# Mutating a nanobody against a Salegentibacter addiction module component

The target was an addiction module component from Salegentibacter, possibly a single domain of the protein.

Target sequence: MSTLELKNQVIDKLENADENLLKKVQATINDHEENKIVAHTVSGKPLTIKEYRAEVFKAERDIEQGRYYTTSELKTEMEKWKR

Starting nanobody, numbered sequentially rather than by an antibody scheme: QVKLQESGGGLVQPGESLTLSCAVSVRISSLLLVGWYRQAPGKQREMVASIDSDGSTDYLDSVKGRFTVSRDNTKNTVKLQMNSLKPEDTAIYYCNAVRPLGRLVFVYWGQGTQVTVSS

All structures and effects described here were computed, not measured, and real binding may differ.

## 1. Candidate V105Y

Val105, in the nanobody's CDR3, lay against target Tyr69, Glu77 and Trp81. Replacing it with tyrosine gave a predicted loss relative to the starting design, which remained the parent. The candidate could not be placed reliably on the target. A phenol ring may have been too large for a space already bordered by aromatic side chains.

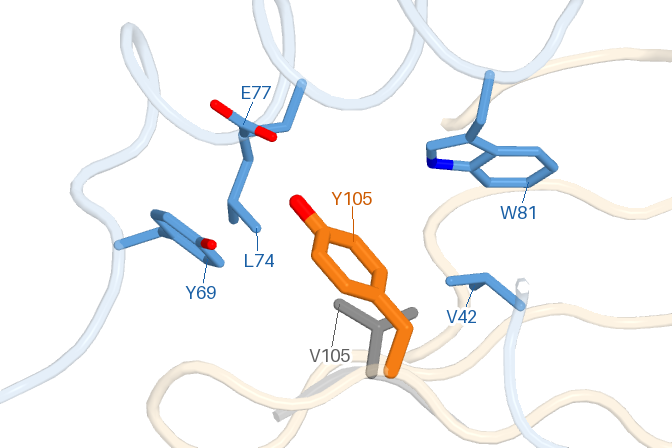
V105Y near target Tyr69, Glu77 and Trp81, with the old side chain gray, the new one orange and target residues blue. Dashes in these pictures mark polar contacts in a single prediction; the text goes by what most predictions agree on, which may be fewer bonds.

## 2. Candidate F106W

The neighboring CDR3 residue, Phe106, rested on target Leu47 and on Tyr52, Glu55 and Val56 of a target helix. With tryptophan in its place, the candidate scored below the parent and had no dependable binding position. The mutation preserved aromatic character, so the size or shape of the indole was the likelier problem.

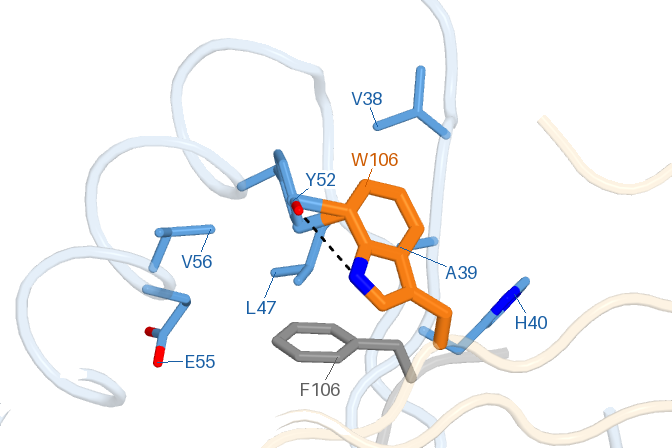
F106W with target Leu47, Tyr52, Glu55 and Val56.

## 3. Candidate L101D

Leu101 in CDR3 covered Val56, Ala59 and Ile63, a nonpolar stripe along the same target helix. Aspartate here was predicted to impair binding severely, and no convincing complex emerged. A carboxylate is costly to strip of water and offers little to a hydrophobic surface. The target's nearby Glu60 may also have repelled it.

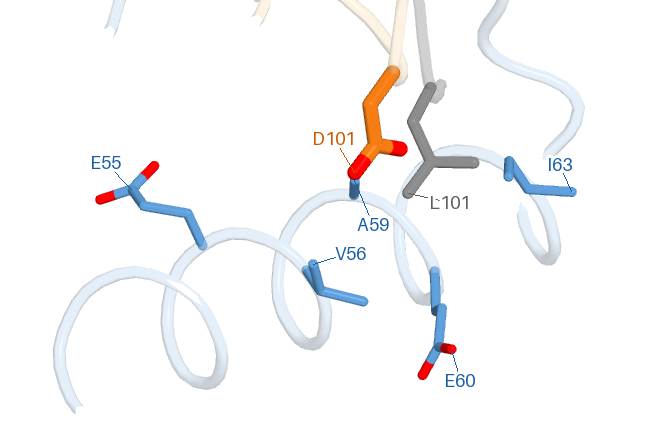
L101D laid onto the parent's pose, near target Val56, Ala59, Glu60 and Ile63.

## 4. Candidate L101W, L104E, V107F

This candidate changed three CDR3 residues. Leu101 lay on target Val56, Ala59 and Ile63, and Leu104 on Glu55 and Ala59. Val107 touched target His40 and shared a backbone hydrogen bond with it. The combination came out ahead in the prediction and became the parent.

Trp101 kept target Val56 and Ala59, gave up Ile63, and both touched and hydrogen bonded to Glu60. Glu104 still met Ala59 and formed a salt bridge with target Lys58, although it sat close to the acidic Glu55 and Asp62. Phe107 retained the His40 interactions and extended to target Thr41, Val42 and Trp81. Elsewhere, the nanobody's Arg103 lost its hydrogen bond to the backbone of target Tyr68. Broader aromatic packing and the new polar bonds could all have helped, but no single mutation could be credited.

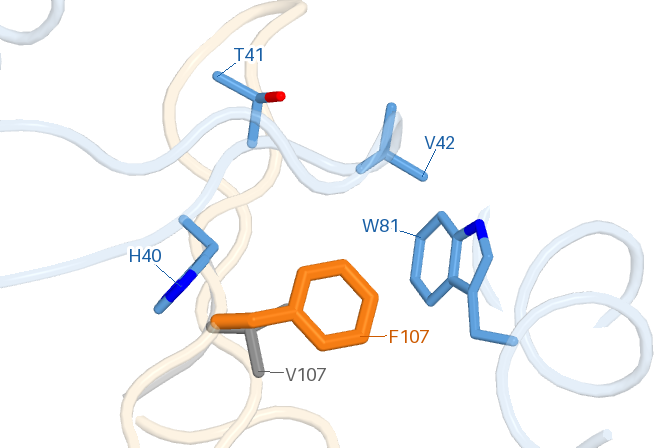
V107F with target His40, Thr41, Val42 and Trp81.

## 5. Candidate F106S

In the new parent, Phe106 still occupied the site formed by target Leu47, Tyr52, Glu55 and Val56. Serine caused a large decrease in predicted affinity and left the binding mode unresolved. Its small polar side chain probably left a largely hydrophobic site unfilled. Together with F106W, this suggested a close fit to phenylalanine.

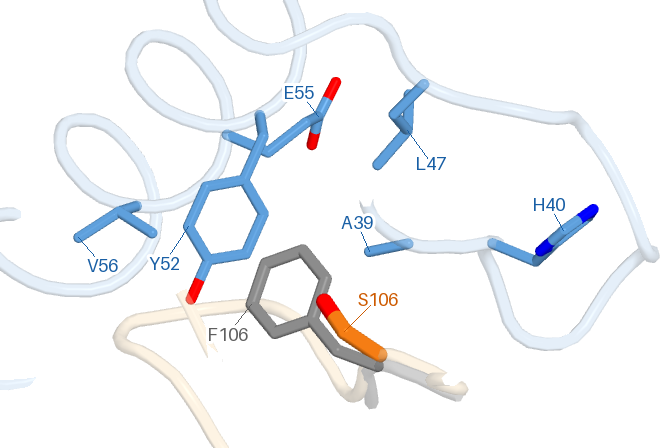
F106S laid onto the parent's pose, with target Leu47, Tyr52, Glu55 and Val56.

## 6. Candidate E104R

The nanobody's Glu104 touched target Ala59 and paired with Lys58, while lying near Glu55 and Asp62. Reversing its charge with arginine produced a large predicted loss, with no reliable placement on the target. The acidic neighbors might have welcomed a positive charge, but losing the salt bridge and bringing a long cationic side chain near Lys58 may have mattered more.

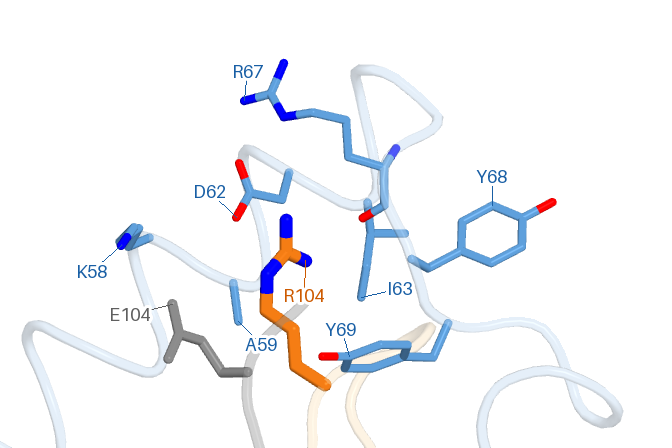
E104R laid onto the parent's pose, near target Lys58, Ala59 and Asp62.

## 7. Candidate L33W

Leu33, in CDR1, contacted Met78 and Lys82 on the target's C-terminal helix. Tryptophan at this position was predicted to improve binding, and the candidate became the parent.

Trp33 kept those contacts and also reached target Trp81. In CDR2, Ser50 gained a hydrogen bond and Asp52 a salt bridge, both to target Lys82. The nanobody's Val98 meanwhile lost contact with target Trp81, and Phe107 with Thr41. The broad indole probably covered the helix more fully, and a small accompanying shift may have brought CDR2 into reach of the lysine.

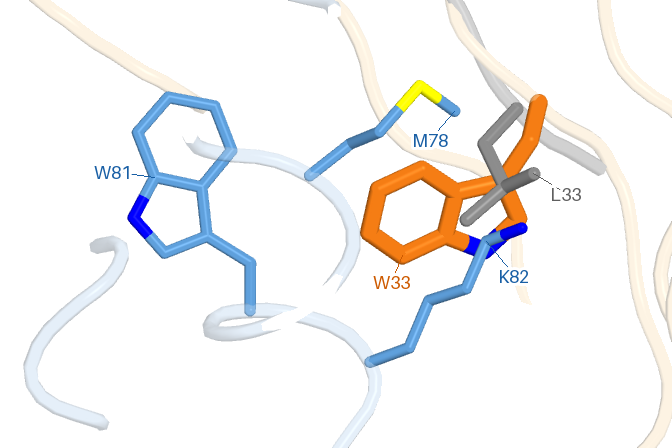
L33W with target Met78, Trp81 and Lys82.

## 8. Candidate F107S

Phe107 in CDR3 lay against target His40, Val42 and Trp81, with its backbone bonded to that of His40. The serine candidate scored far below the parent.

Ser107 preserved the backbone bond and the His40 contact but reached neither Val42 nor Trp81. The nanobody's Val105 picked up a contact with target Val42, while its Asp52 lost the salt bridge to Lys82. Backbone pairing alone seemed insufficient, which pointed to a role for the ring in spanning separate parts of the target.

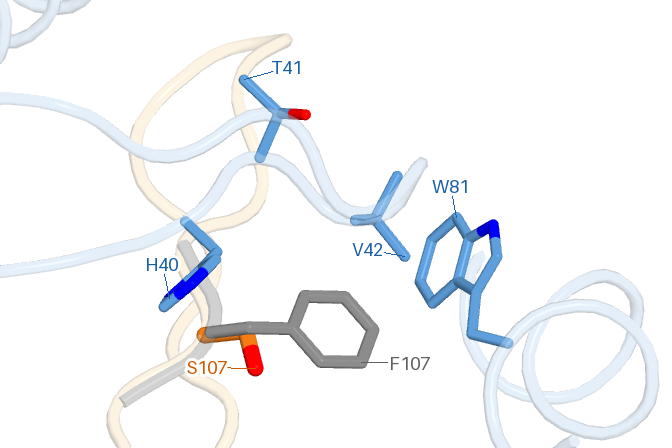
F107S with target His40, Thr41, Val42 and Trp81.

## 9. Candidate E104P

Here proline replaced Glu104, the CDR3 residue that touched target Ala59 and formed a salt bridge with Lys58. Predicted affinity decreased sharply, and no trustworthy complex was obtained. Proline removed the salt bridge, but leucine had supported a complex without it in the starting design. Proline's rigid ring and missing backbone NH may therefore also have distorted the loop.

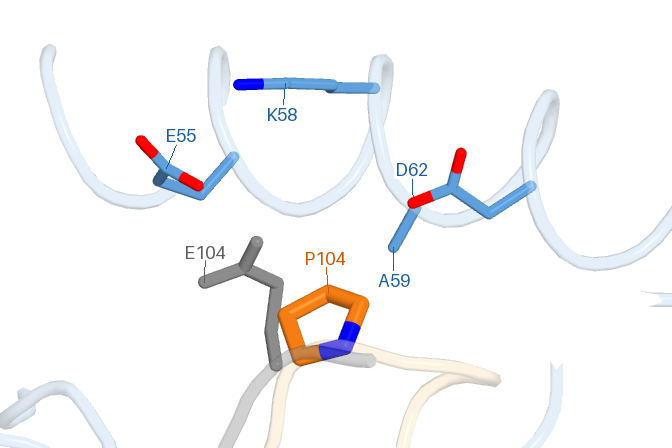
E104P with target Glu55, Lys58, Ala59 and Asp62.

## 10. Candidate L32V, G102E, Y108M

Leu32 in CDR1 contacted target Leu74, Met78 and Trp81. In CDR3, Gly102 shared a backbone hydrogen bond with target Tyr69, while Tyr108 lay on Ala39 and Tyr52 and hydrogen bonded to the latter. Mutating all three put the candidate far behind in the prediction.

Its position on the target was uncertain. Valine shortened a hydrophobic side chain, glutamate added bulk and charge where glycine had allowed close approach, and methionine removed a ring. Any of these could have been responsible.

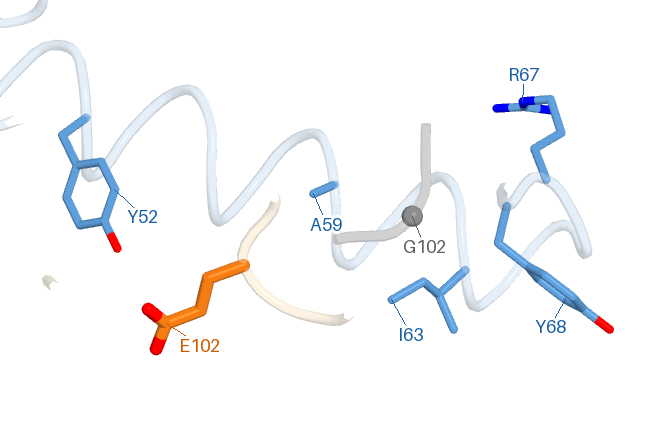
G102E laid onto the parent's pose, near target Ala59, Ile63, Arg67 and Tyr68.

## 11. Candidate F107V

This mutation restored the original valine in place of Phe107, whose ring touched target His40, Val42 and Trp81. The result was a large predicted loss, without a well-defined binding position.

As with serine, the smaller side chain presumably could not span these residues. Valine had been compatible with the starting complex, however, so the need for the ring may have depended on the other mutations acquired since.

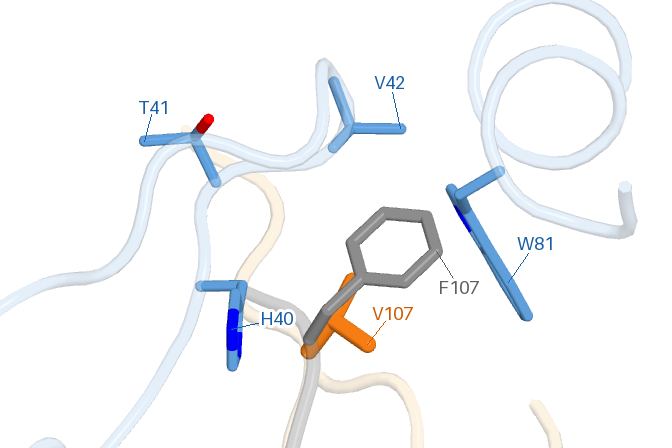
F107V with target His40, Thr41, Val42 and Trp81.

## 12. Candidate Y108F

Tyr108 in CDR3 rested on target Ala39 and Tyr52 and made a hydrogen bond with Tyr52. Removing its hydroxyl left predicted affinity essentially unchanged, and the parent was retained. Phe108 preserved the packing on both residues without the bond. The hydroxyl thus appeared dispensable, perhaps because water could satisfy its partner equally well.

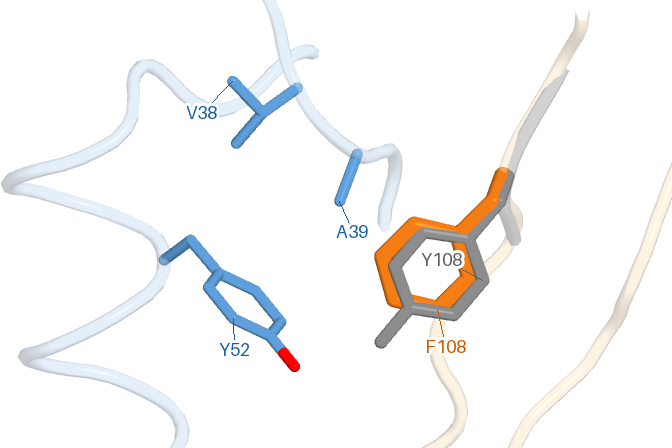
Y108F with target Val38, Ala39 and Tyr52.

## 13. Candidate R103N, F106T, Y108V

Arg103 in CDR3 lay along target Asp62, Arg67, Tyr68 and Tyr69 and formed a salt bridge with Glu73. Phe106 filled the site around target Leu47, Tyr52, Glu55 and Val56, and Tyr108 met Ala39 and Tyr52. With all three shortened, the candidate scored far below the parent.

No credible binding mode remained. The earlier F106S result made threonine a plausible cause, but the loss of Arg103's charge and Tyr108's ring could also have contributed.

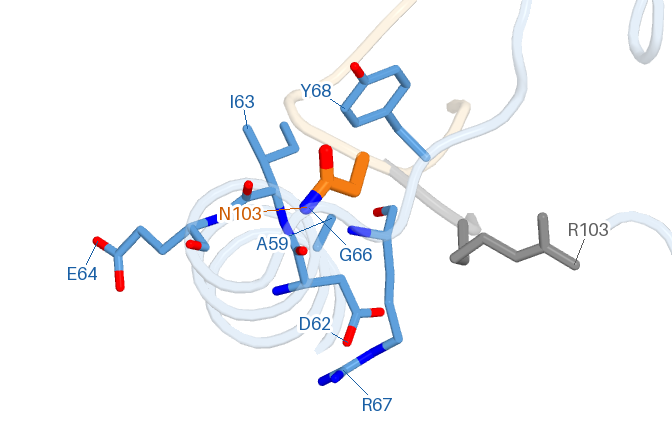
R103N laid onto the parent's pose, near target Asp62, Arg67 and Tyr68.

## 14. Candidate S50Q

Ser50, in CDR2, hydrogen bonded to target Lys82. Glutamine was predicted to impair binding greatly.

Gln50 made no consistent contact with the target. The nanobody's Leu32 and Trp33 both lost target Trp81, and framework Tyr37 lost its hydrogen bond to the Lys82 backbone. Nanobody Asp52 gained a salt bridge to target Lys75 and Val105 reached Met78, but Arg103 came close to the similarly charged target Arg67. These scattered changes suggested that the longer side chain had shifted the nanobody against the C-terminal helix.

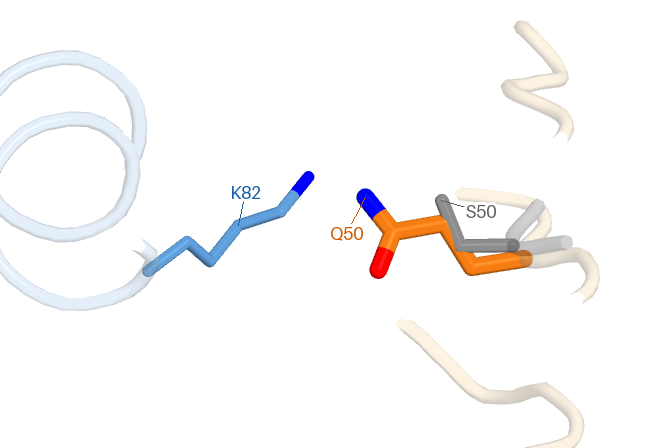
S50Q with target Lys82.

## 15. Candidate S50W, P100V, Y108I

In the parent, Ser50 bonded to target Lys82, Pro100 of CDR3 touched Leu74, and Tyr108 met Ala39 and Tyr52. Replacing them together brought a steep decrease in predicted affinity.

Trp50 lay on target Met78 and Lys82 without the hydrogen bond, and Val100 contacted Tyr69, Leu74 and Trp81. Ile108 only grazed Val38 and Ala39. The nanobody also lost the backbone bond from Gln1 to target Tyr52, the bond from Tyr37 to Lys82, and the contact of Asp52 with Met78. The added packing apparently did not offset these losses, though the mutations' separate effects were unknown.

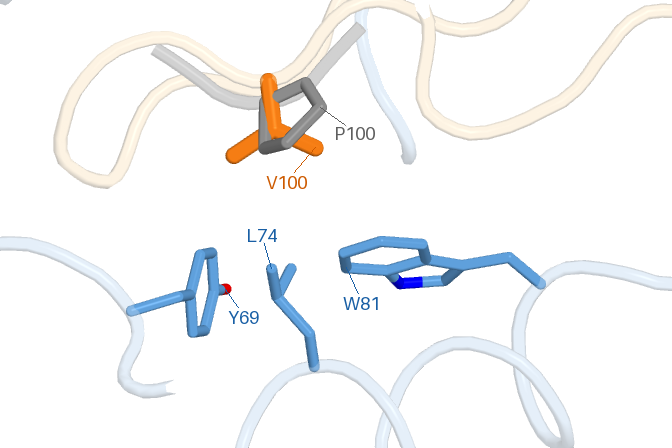
P100V with target Tyr69, Leu74 and Trp81.

## 16. Candidate S50I, G102L, R103E

Each replaced residue had made a polar interaction with the target: Ser50 with Lys82, Gly102 with the Tyr69 backbone, and Arg103 with Glu73. The candidate came out far behind in the prediction and could not be positioned with confidence.

Isoleucine removed a hydroxyl, leucine may have crowded the backbone pairing, and glutamate would have faced the target's acidic Asp62 and Glu73. These possible causes could not be separated.

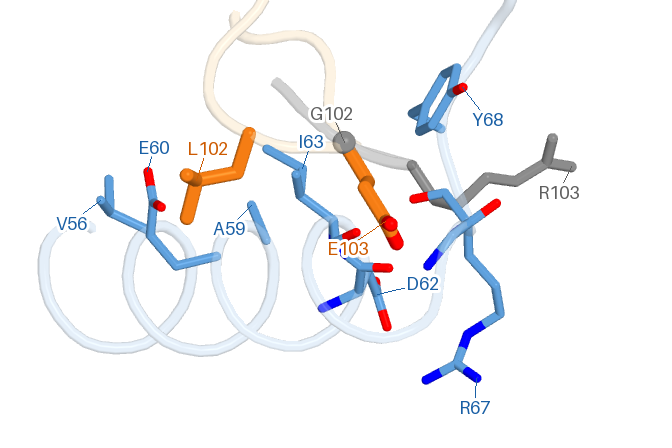
R103E and G102L laid onto the parent's pose, near target Asp62, Ile63, Arg67 and Tyr68.

## 17. Candidate R103H

Histidine replaced Arg103, which ran along target Asp62, Arg67, Tyr68 and Tyr69 and paired with Glu73. This gave a predicted loss.

His103 kept the contacts with Arg67, Tyr68 and Tyr69 and gained a hydrogen bond to the Tyr68 backbone, but lost Asp62 and the salt bridge. Being shorter and mostly neutral, it was probably less suited than arginine to these acidic partners.

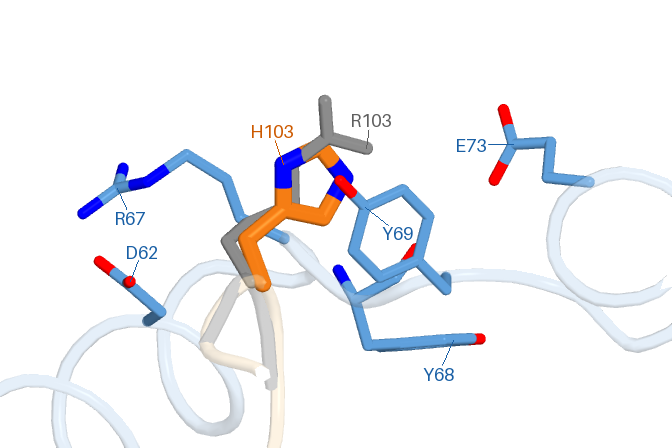
R103H with target Asp62, Arg67, Tyr68, Tyr69 and Glu73.

## The final design and what the target favored

The best design was candidate 7, carrying L33W, L101W, L104E and V107F. It scored far above the starting nanobody, although its predicted interface was only moderately confident.

Final sequence: QVKLQESGGGLVQPGESLTLSCAVSVRISSLLWVGWYRQAPGKQREMVASIDSDGSTDYLDSVKGRFTVSRDNTKNTVKLQMNSLKPEDTAIYYCNAVRPWGREVFFYWGQGTQVTVSS

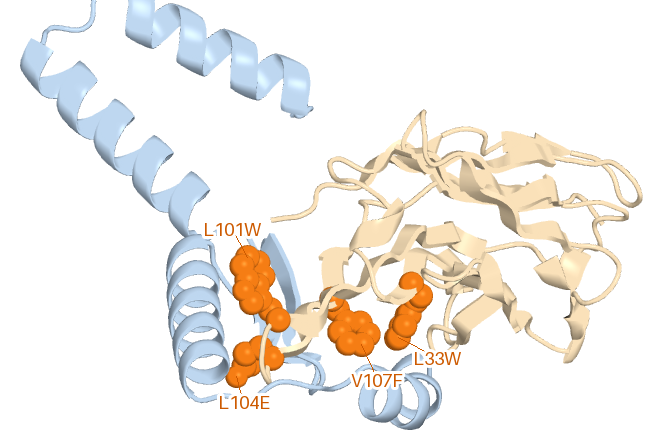
The final complex, with the target pale blue, the nanobody pale orange and the mutated side chains as orange spheres.

The predictions favored an interface carried by CDR3, with large nonpolar side chains matched to each site. Phenylalanine suited position 106, against target Leu47, Tyr52 and Val56, and position 107, spanning His40, Val42 and Trp81. Tryptophan was preferred at 33, on the target's C-terminal helix. Position 101 accommodated leucine or tryptophan over target Val56 and Ala59, and position 108 accepted tyrosine or phenylalanine against Tyr52.

Among polar residues, the predictions favored Arg103 opposite target Glu73, and Ser50 and, less certainly, Glu104 opposite Lys82 and Lys58. Gly102 paired with the target's Tyr69 backbone, but was never mutated alone.

They disfavored aspartate at 101, arginine or proline at 104, histidine at 103 and small side chains at 106 or 107. Extra bulk was also unfavorable where space seemed limited, as with glutamine at 50, tyrosine at 105 and tryptophan at 106.